The starting design is a nanobody that sets all three CDR loops against a largely helical surface of the regulatory protein RecX from Veillonellaceae.

RecX sequence: MKRASLSPEDQVRSIHFKYEIPEDRVQAALDRGFRFGDVDQAALLSCLSEASMEDILAMRKDDPWGVIKKKLGLTAAVYEKTYLLHRAERLERFYGISAQRALTLLEEGYSNHWIRLAYLLEQHTGVKTEDIVHSRKKSEKWKPWAERVLHVSPEDFTAWIAETRNPSLAKKQ

Starting nanobody: QLQLVESGGGLVQAGGSMRLSCAASRNIFVFVMGWHRQAPGKQRELVAKILLDFPEYADSVKGRFTISRDNTKNTVYLQMNSLKVEDTAVYYCAAFRLFRKERYWGQGTQVTVSS

Structure prediction before any mutation:
Amino acid sequence: MKRASLSPEDQVRSIHFKYEIPEDRVQAALDRGFRFGDVDQAALLSCLSEASMEDILAMRKDDPWGVIKKKLGLTAAVYEKTYLLHRAERLERFYGISAQRALTLLEEGYSNHWIRLAYLLEQHTGVKTEDIVHSRKKSEKWKPWAERVLHVSPEDFTAWIAETRNPSLAKKQ
Amino acid sequence: QLQLVESGGGLVQAGGSMRLSCAASRNIFVFVMGWHRQAPGKQRELVAKILLDFPEYADSVKGRFTISRDNTKNTVYLQMNSLKVEDTAVYYCAAFRLFRKERYWGQGTQVTVSS
Repeated sequence: MKRASLSPEDQVRSIHFKYEIPEDRVQAALDRGFRFGDVDQAALLSCLSEASMEDILAMRKDDPWGVIKKKLGLTAAVYEKTYLLHRAERLERFYGISAQRALTLLEEGYSNHWIRLAYLLEQHTGVKTEDIVHSRKKSEKWKPWAERVLHVSPEDFTAWIAETRNPSLAKKQ
Repeated sequence: QLQLVESGGGLVQAGGSMRLSCAASRNIFVFVMGWHRQAPGKQRELVAKILLDFPEYADSVKGRFTISRDNTKNTVYLQMNSLKVEDTAVYYCAAFRLFRKERYWGQGTQVTVSS
């Protein structure tokens, strides 16, 4: 089922939140007639390279995305690693796990959610995030697993998750 | 916020070798670390950079220079071999954080290659 399109205001907010590009710059790109999908992609590639979103959008007028990535030095391997680094930096910003630790776990195939919850449990139990992610199987629900293995009550775990729903502390940088 | 201190520059004969070091004041793992140089009367130019394990070099130094990093020591290195007179410049350590678009520079170290 296809989701409804974002409003123009939500398009600006989405790109600002994901890539921390000031809203006025995002709005200016949309006002110049660039499609949301192209602005979103250019913002992402700006996070993965030294180029600005605007320079990448200028390239987009003449080039397909594959050519743009090549011009930015984003071979398949470099793209994959810098994309994971971007995700790792956001995990650090919002939840506090170091980007180096997060990147290692992302490279092993663990999701942002898995890493986030494992790190939350480390903060309250002292058990290393890496040990937690390696010991919980994907088929196991988090709360029953944490109760059985870490002796964390579901009530405590729920409360700790709720505390992290406000990312304001993670945005300090 | 991030301080970079270069060392290792000096005078060397053409054909010789020199190793530059750049010590960072904190963890450099997330940064693109690099070396730039500026010869008298010229613009500062990229010499080499490294993101994670992916180095990139200016054409003029490929095969002669090697960038490396030691994240446990927060240090980046530039090994310069087969030096030429045209390599004479002030060499600057740089750090760039892709997501934040933050760039930091060291104070520079002089490399002089005599014929």

All structures and effects on binding described here come from computation, not experiment. Numbering runs sequentially along each chain rather than by an antibody scheme, and every replacement is in the binder.

In CDR1, F29 rests against target L85, A99, Q100 and L103. CDR2 lays L51, L52 and F54 along the target stretch from A77 to T82. Binder K49, F96 and R103 converge on target E50, while K101 of CDR3 hydrogen-bonds to the nearby target backbone.

The mutant D53->E + R100->T is predicted to be advantageous and becomes the parent, the design on which further mutants are built. The longer E53 reaches target K81 for a salt bridge that aspartate did not make. T100 gives up a salt bridge with target E20 but escapes the like charge of target R93, and binder R97 loses its pairing with target E92. Either the new bridge or the relieved repulsion could explain the gain.

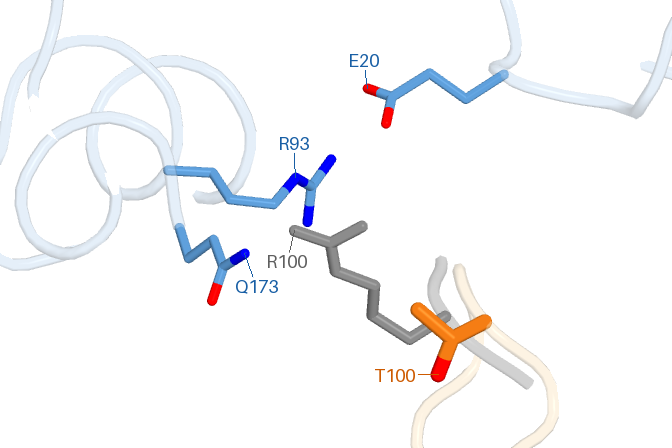
R100->T near target E20, R93 and Q173, with the old side chain gray, the new one orange and target residues blue. Each close-up shows one of several predicted models, with close polar atoms joined by dashes; the description keeps to bonds found in a majority of the models.

F29->Y is predicted to be tolerated, without benefit, and the parent stays. The ring keeps target Q100 and L103 and gains a hydrogen bond to target E107, but leaves L85 and A99. The polar gain may simply offset the lost hydrophobic packing.

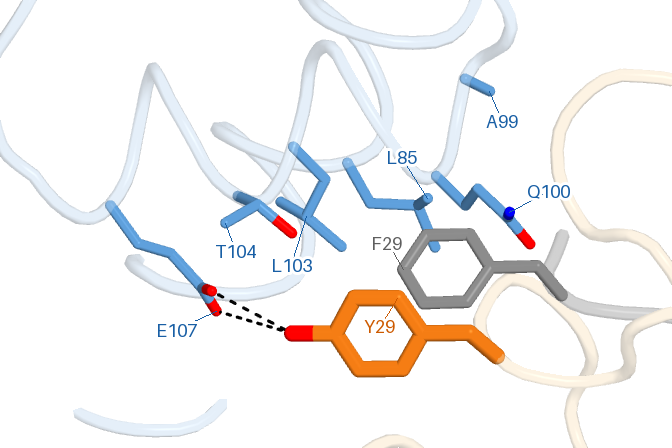
F29->Y among target L85, A99, Q100, L103 and E107.

With L98->R + F99->R, the modelled interface is about unchanged, so the pair is not kept. L98 lay against target L48, S49 and E50, whereas R98 bonds to the backbone of target C47 and pairs with E89. R99 trades broad aromatic packing for a salt bridge to target E20, close to the positive R93. Gains and costs may cancel.

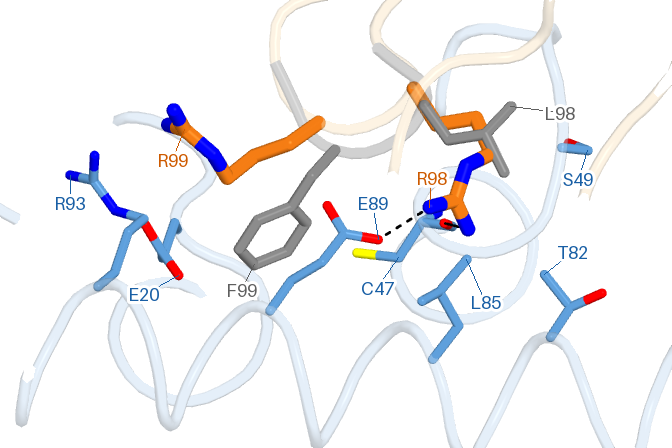
L98->R + F99->R with target E20, C47, S49, E89 and R93.

F29->L + K101->T is predicted to be severely damaging and is discarded. L29 touches the same target residues as the phenylalanine did, but the short T101 loses the lysine's hydrogen bonds to the backbone of target S46, S49 and A51. Backbone carbonyls are good partners for a lysine's charged tip, making this loss the likelier cause, though the replacements are not separated.

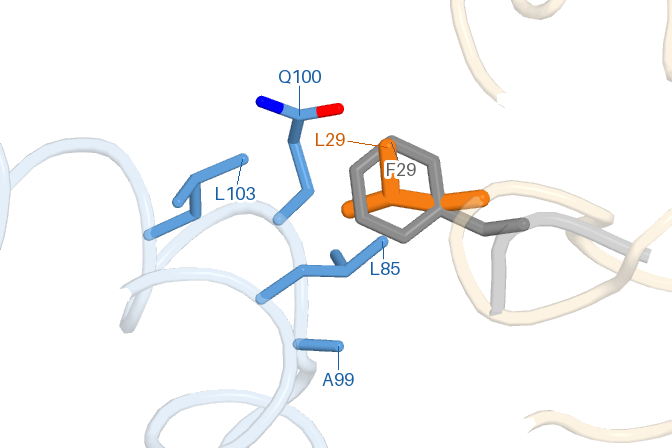
F29->L against target L85, A99, Q100 and L103.

F99->R alone leaves predicted binding level with the parent and is not adopted. Phenylalanine contacts target Y19, E20, C47, H86, E89 and R93. Arginine pairs with E20 and lies against R93, where repulsion may cancel the benefit of the salt bridge.

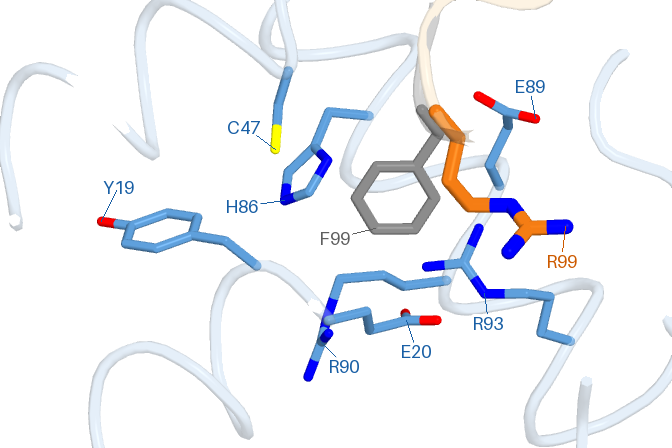
F99->R with target Y19, E20, C47, H86, E89 and R93.

V30->I is predicted to be tolerated but no better, and valine stays. Both side chains lean on target E89, and the extra carbon finds no new partner.

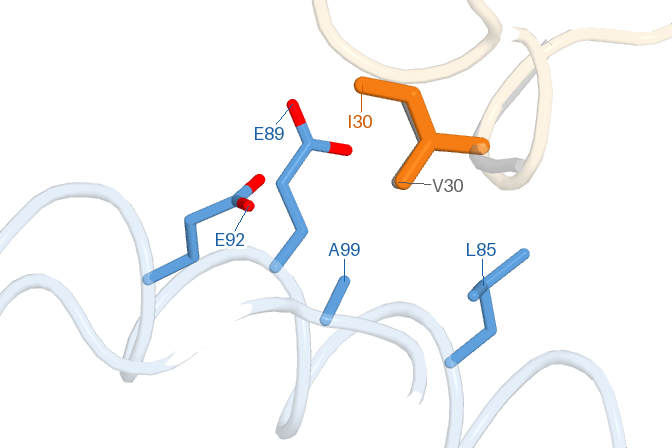
V30->I near target L85, E89, E92 and A99.

With V30->T + L98->R, the modelled interface improves, and this mutant becomes the parent. T30 touches target E89 as valine did. R98 keeps leucine's contact with target S49, adds a hydrogen bond to the C47 backbone, and takes over the E89 salt bridge from binder R97. Because R98 brought no gain alongside R99, it cannot take sole credit; a polar threonine may suit the surroundings of this charged pair.

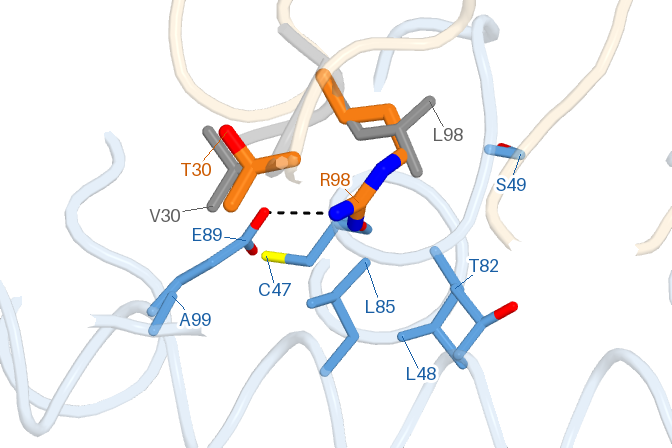
V30->T + L98->R with target C47, L48, S49, L85 and E89.

F54->E is predicted to diminish binding sharply and is dropped. The ring covered target V78 and K81, while glutamate finds no lasting partner. The salt bridge from binder E53 to target K81 also disappears, as does the backbone bond made by binder R98. Despite the nearby lysine, this patch appears to need a hydrophobic side chain.

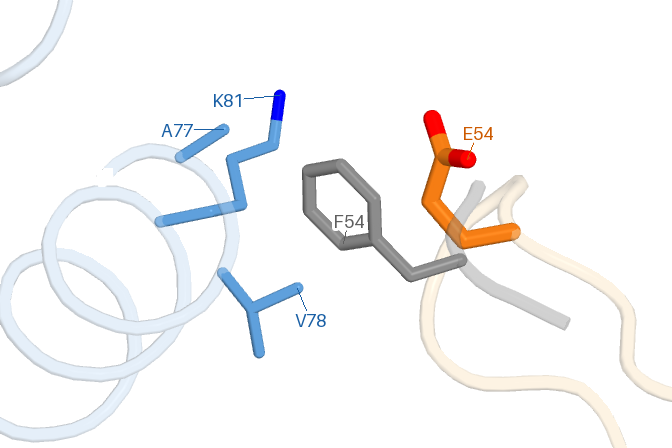
F54->E beside target A77, V78 and K81.

For K49->E + K101->P, the modelled interface deteriorates greatly, and the parent stands. The mutant cannot be placed reliably on RecX, so its contacts are unknown. In the parent, K49 pairs with target E50, and K101 bonds to target S46, S49 and A51. Glutamate would plausibly repel E50, while proline cannot donate those hydrogen bonds and may distort CDR3.

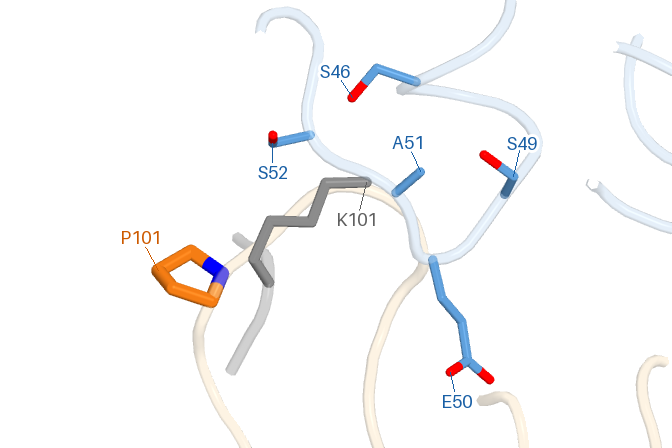
K101->P laid onto the parent's pose, with target S46, S49, E50, A51 and S52.

F96->Y + R103->Y is predicted to be damaging and is set aside. Y96 preserves the packing against target E50 and adds a hydrogen bond to its backbone, but Y103 only grazes E50 where arginine formed a salt bridge. The lost charge pair probably outweighs the new bond.

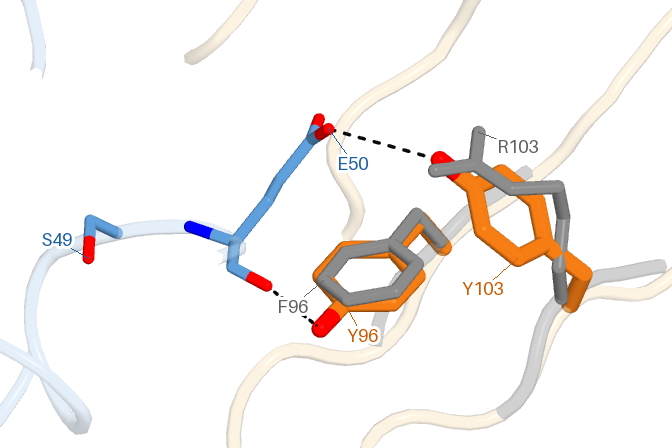
F96->Y + R103->Y beside target S49 and E50.

F99->G is predicted to be tolerated, though it does not displace the parent. Removing the ring ends its contacts with target E20 and R93, which suggests that they contribute little.

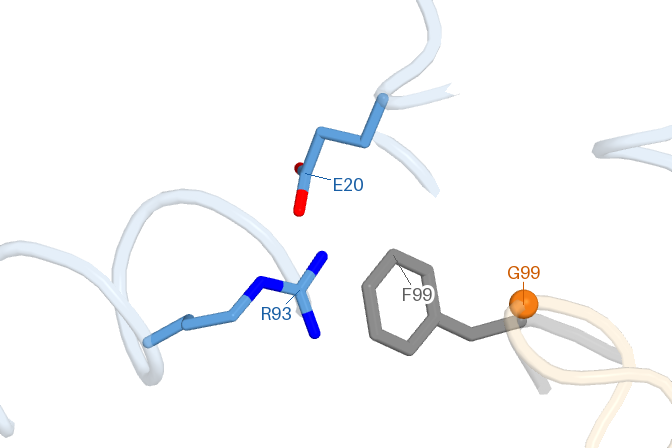
F99->G near target E20 and R93.

F99->R, now on the parent carrying T30 and R98, is predicted to be neutral and is not kept. Arginine retains the ring's contact with target R93, despite their like charges, and makes no salt bridge to E20. This mutant differs from the earlier L98->R + F99->R only by T30, yet matches a better parent, hinting that threonine contributes.

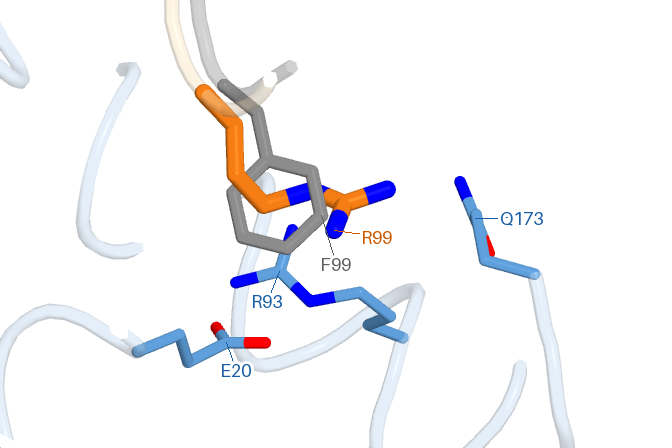
F99->R with target E20, R93 and Q173.

V32->T + E56->D leaves the modelled interface much as it was, and the parent remains. Threonine, similar in size to valine, likewise only brushes target E50, and the shorter D56 loses a marginal contact with target G73.

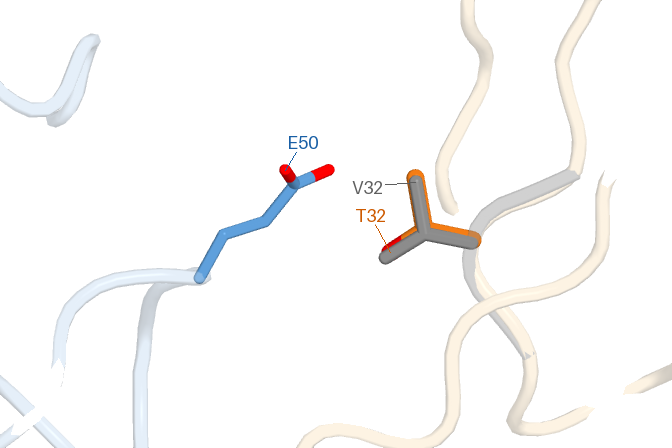
V32->T beside target E50.

R98->S + F99->V is predicted to diminish binding and is rejected. Serine loses arginine's bonds to target C47 and E89, although binder R97 resumes its pairing with E89. V99 lies against target E20 and C47 instead of E20 and R93. Since position 99 accepts even glycine, the loss of R98 is the more probable cause.

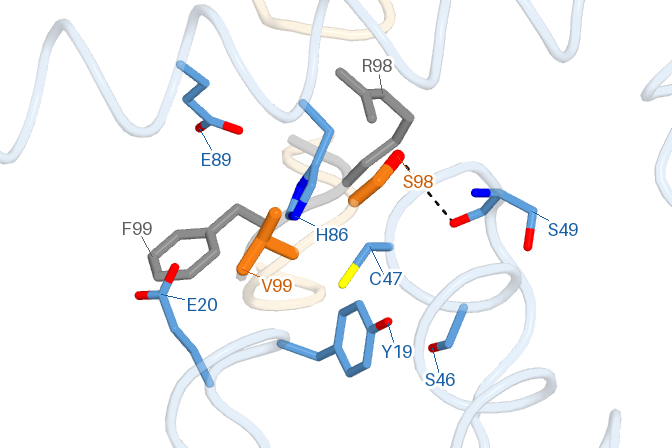
R98->S + F99->V with target E20, S46, C47, S49 and E89.

V32->I is predicted to boost binding and gives a new parent. Isoleucine packs against target E50, which valine scarcely reached, and binder R98 gains contact with target L48. That second contact also appeared in the neutral V32->T + E56->D mutant, so better filling of the space beside E50 is the likelier explanation.

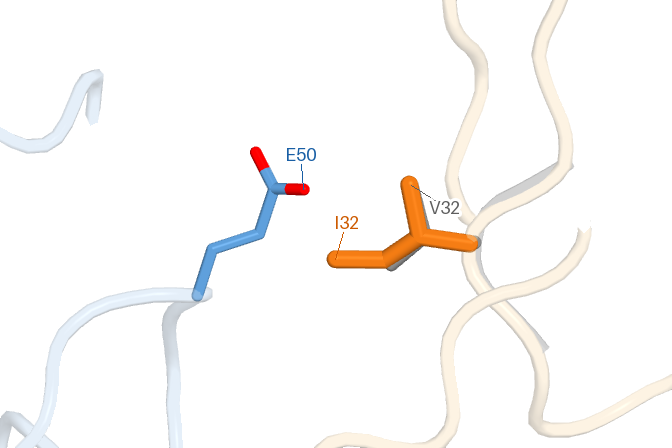
V32->I beside target E50.

On the I32 parent, F99->R is predicted to be tolerated without advantage, and phenylalanine stays. In place of the ring's packing against target E20 and R93, arginine forms a salt bridge with the first and sits close to the second, so attraction and repulsion may balance.

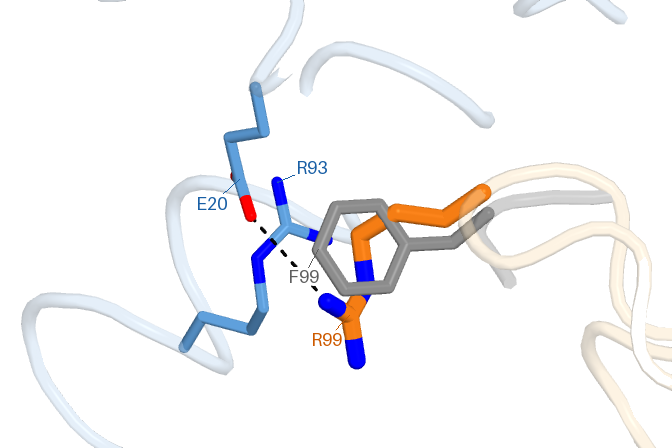
F99->R with target E20 and R93.

The best design carries V30->T + V32->I + D53->E + L98->R + R100->T. Its interface is confidently modelled, and it is predicted to bind far better than the starting nanobody.

Final nanobody: QLQLVESGGGLVQAGGSMRLSCAASRNIFTFIMGWHRQAPGKQRELVAKILLEFPEYADSVKGRFTISRDNTKNTVYLQMNSLKVEDTAVYYCAAFRRFTKERYWGQGTQVTVSS

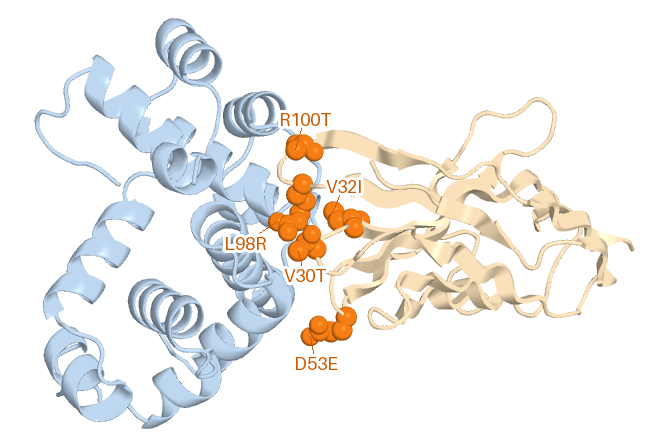
The final complex, with RecX pale blue, the nanobody pale orange and side chains that differ from the start as orange spheres.

The predictions favor a binder that surrounds target E50 with positive charges at binder 49 and 103 and hydrophobic bulk at 32 and 96. They also favor lysine at 101 to reach the backbone of target S46, S49 and A51, and arginine at 98 to link target C47 and E89, accompanied by threonine at 30. Target V78 and K81 appear to want a hydrophobic ring at binder 54, with glutamate at 53 supplying the counter-charge. The evidence is most direct for positions 32 and 54, since the other preferences rest on paired replacements.

Binder 29 accepts phenylalanine or tyrosine, and 99 gains nothing from arginine or glycine. The changes to avoid are an acid at 54 and, probably, charge reversal at 49 or loss of the long basic side chains at 98, 101 and 103. Positive charge aimed at target E20 brings no predicted reward, perhaps because target R93 lies so close.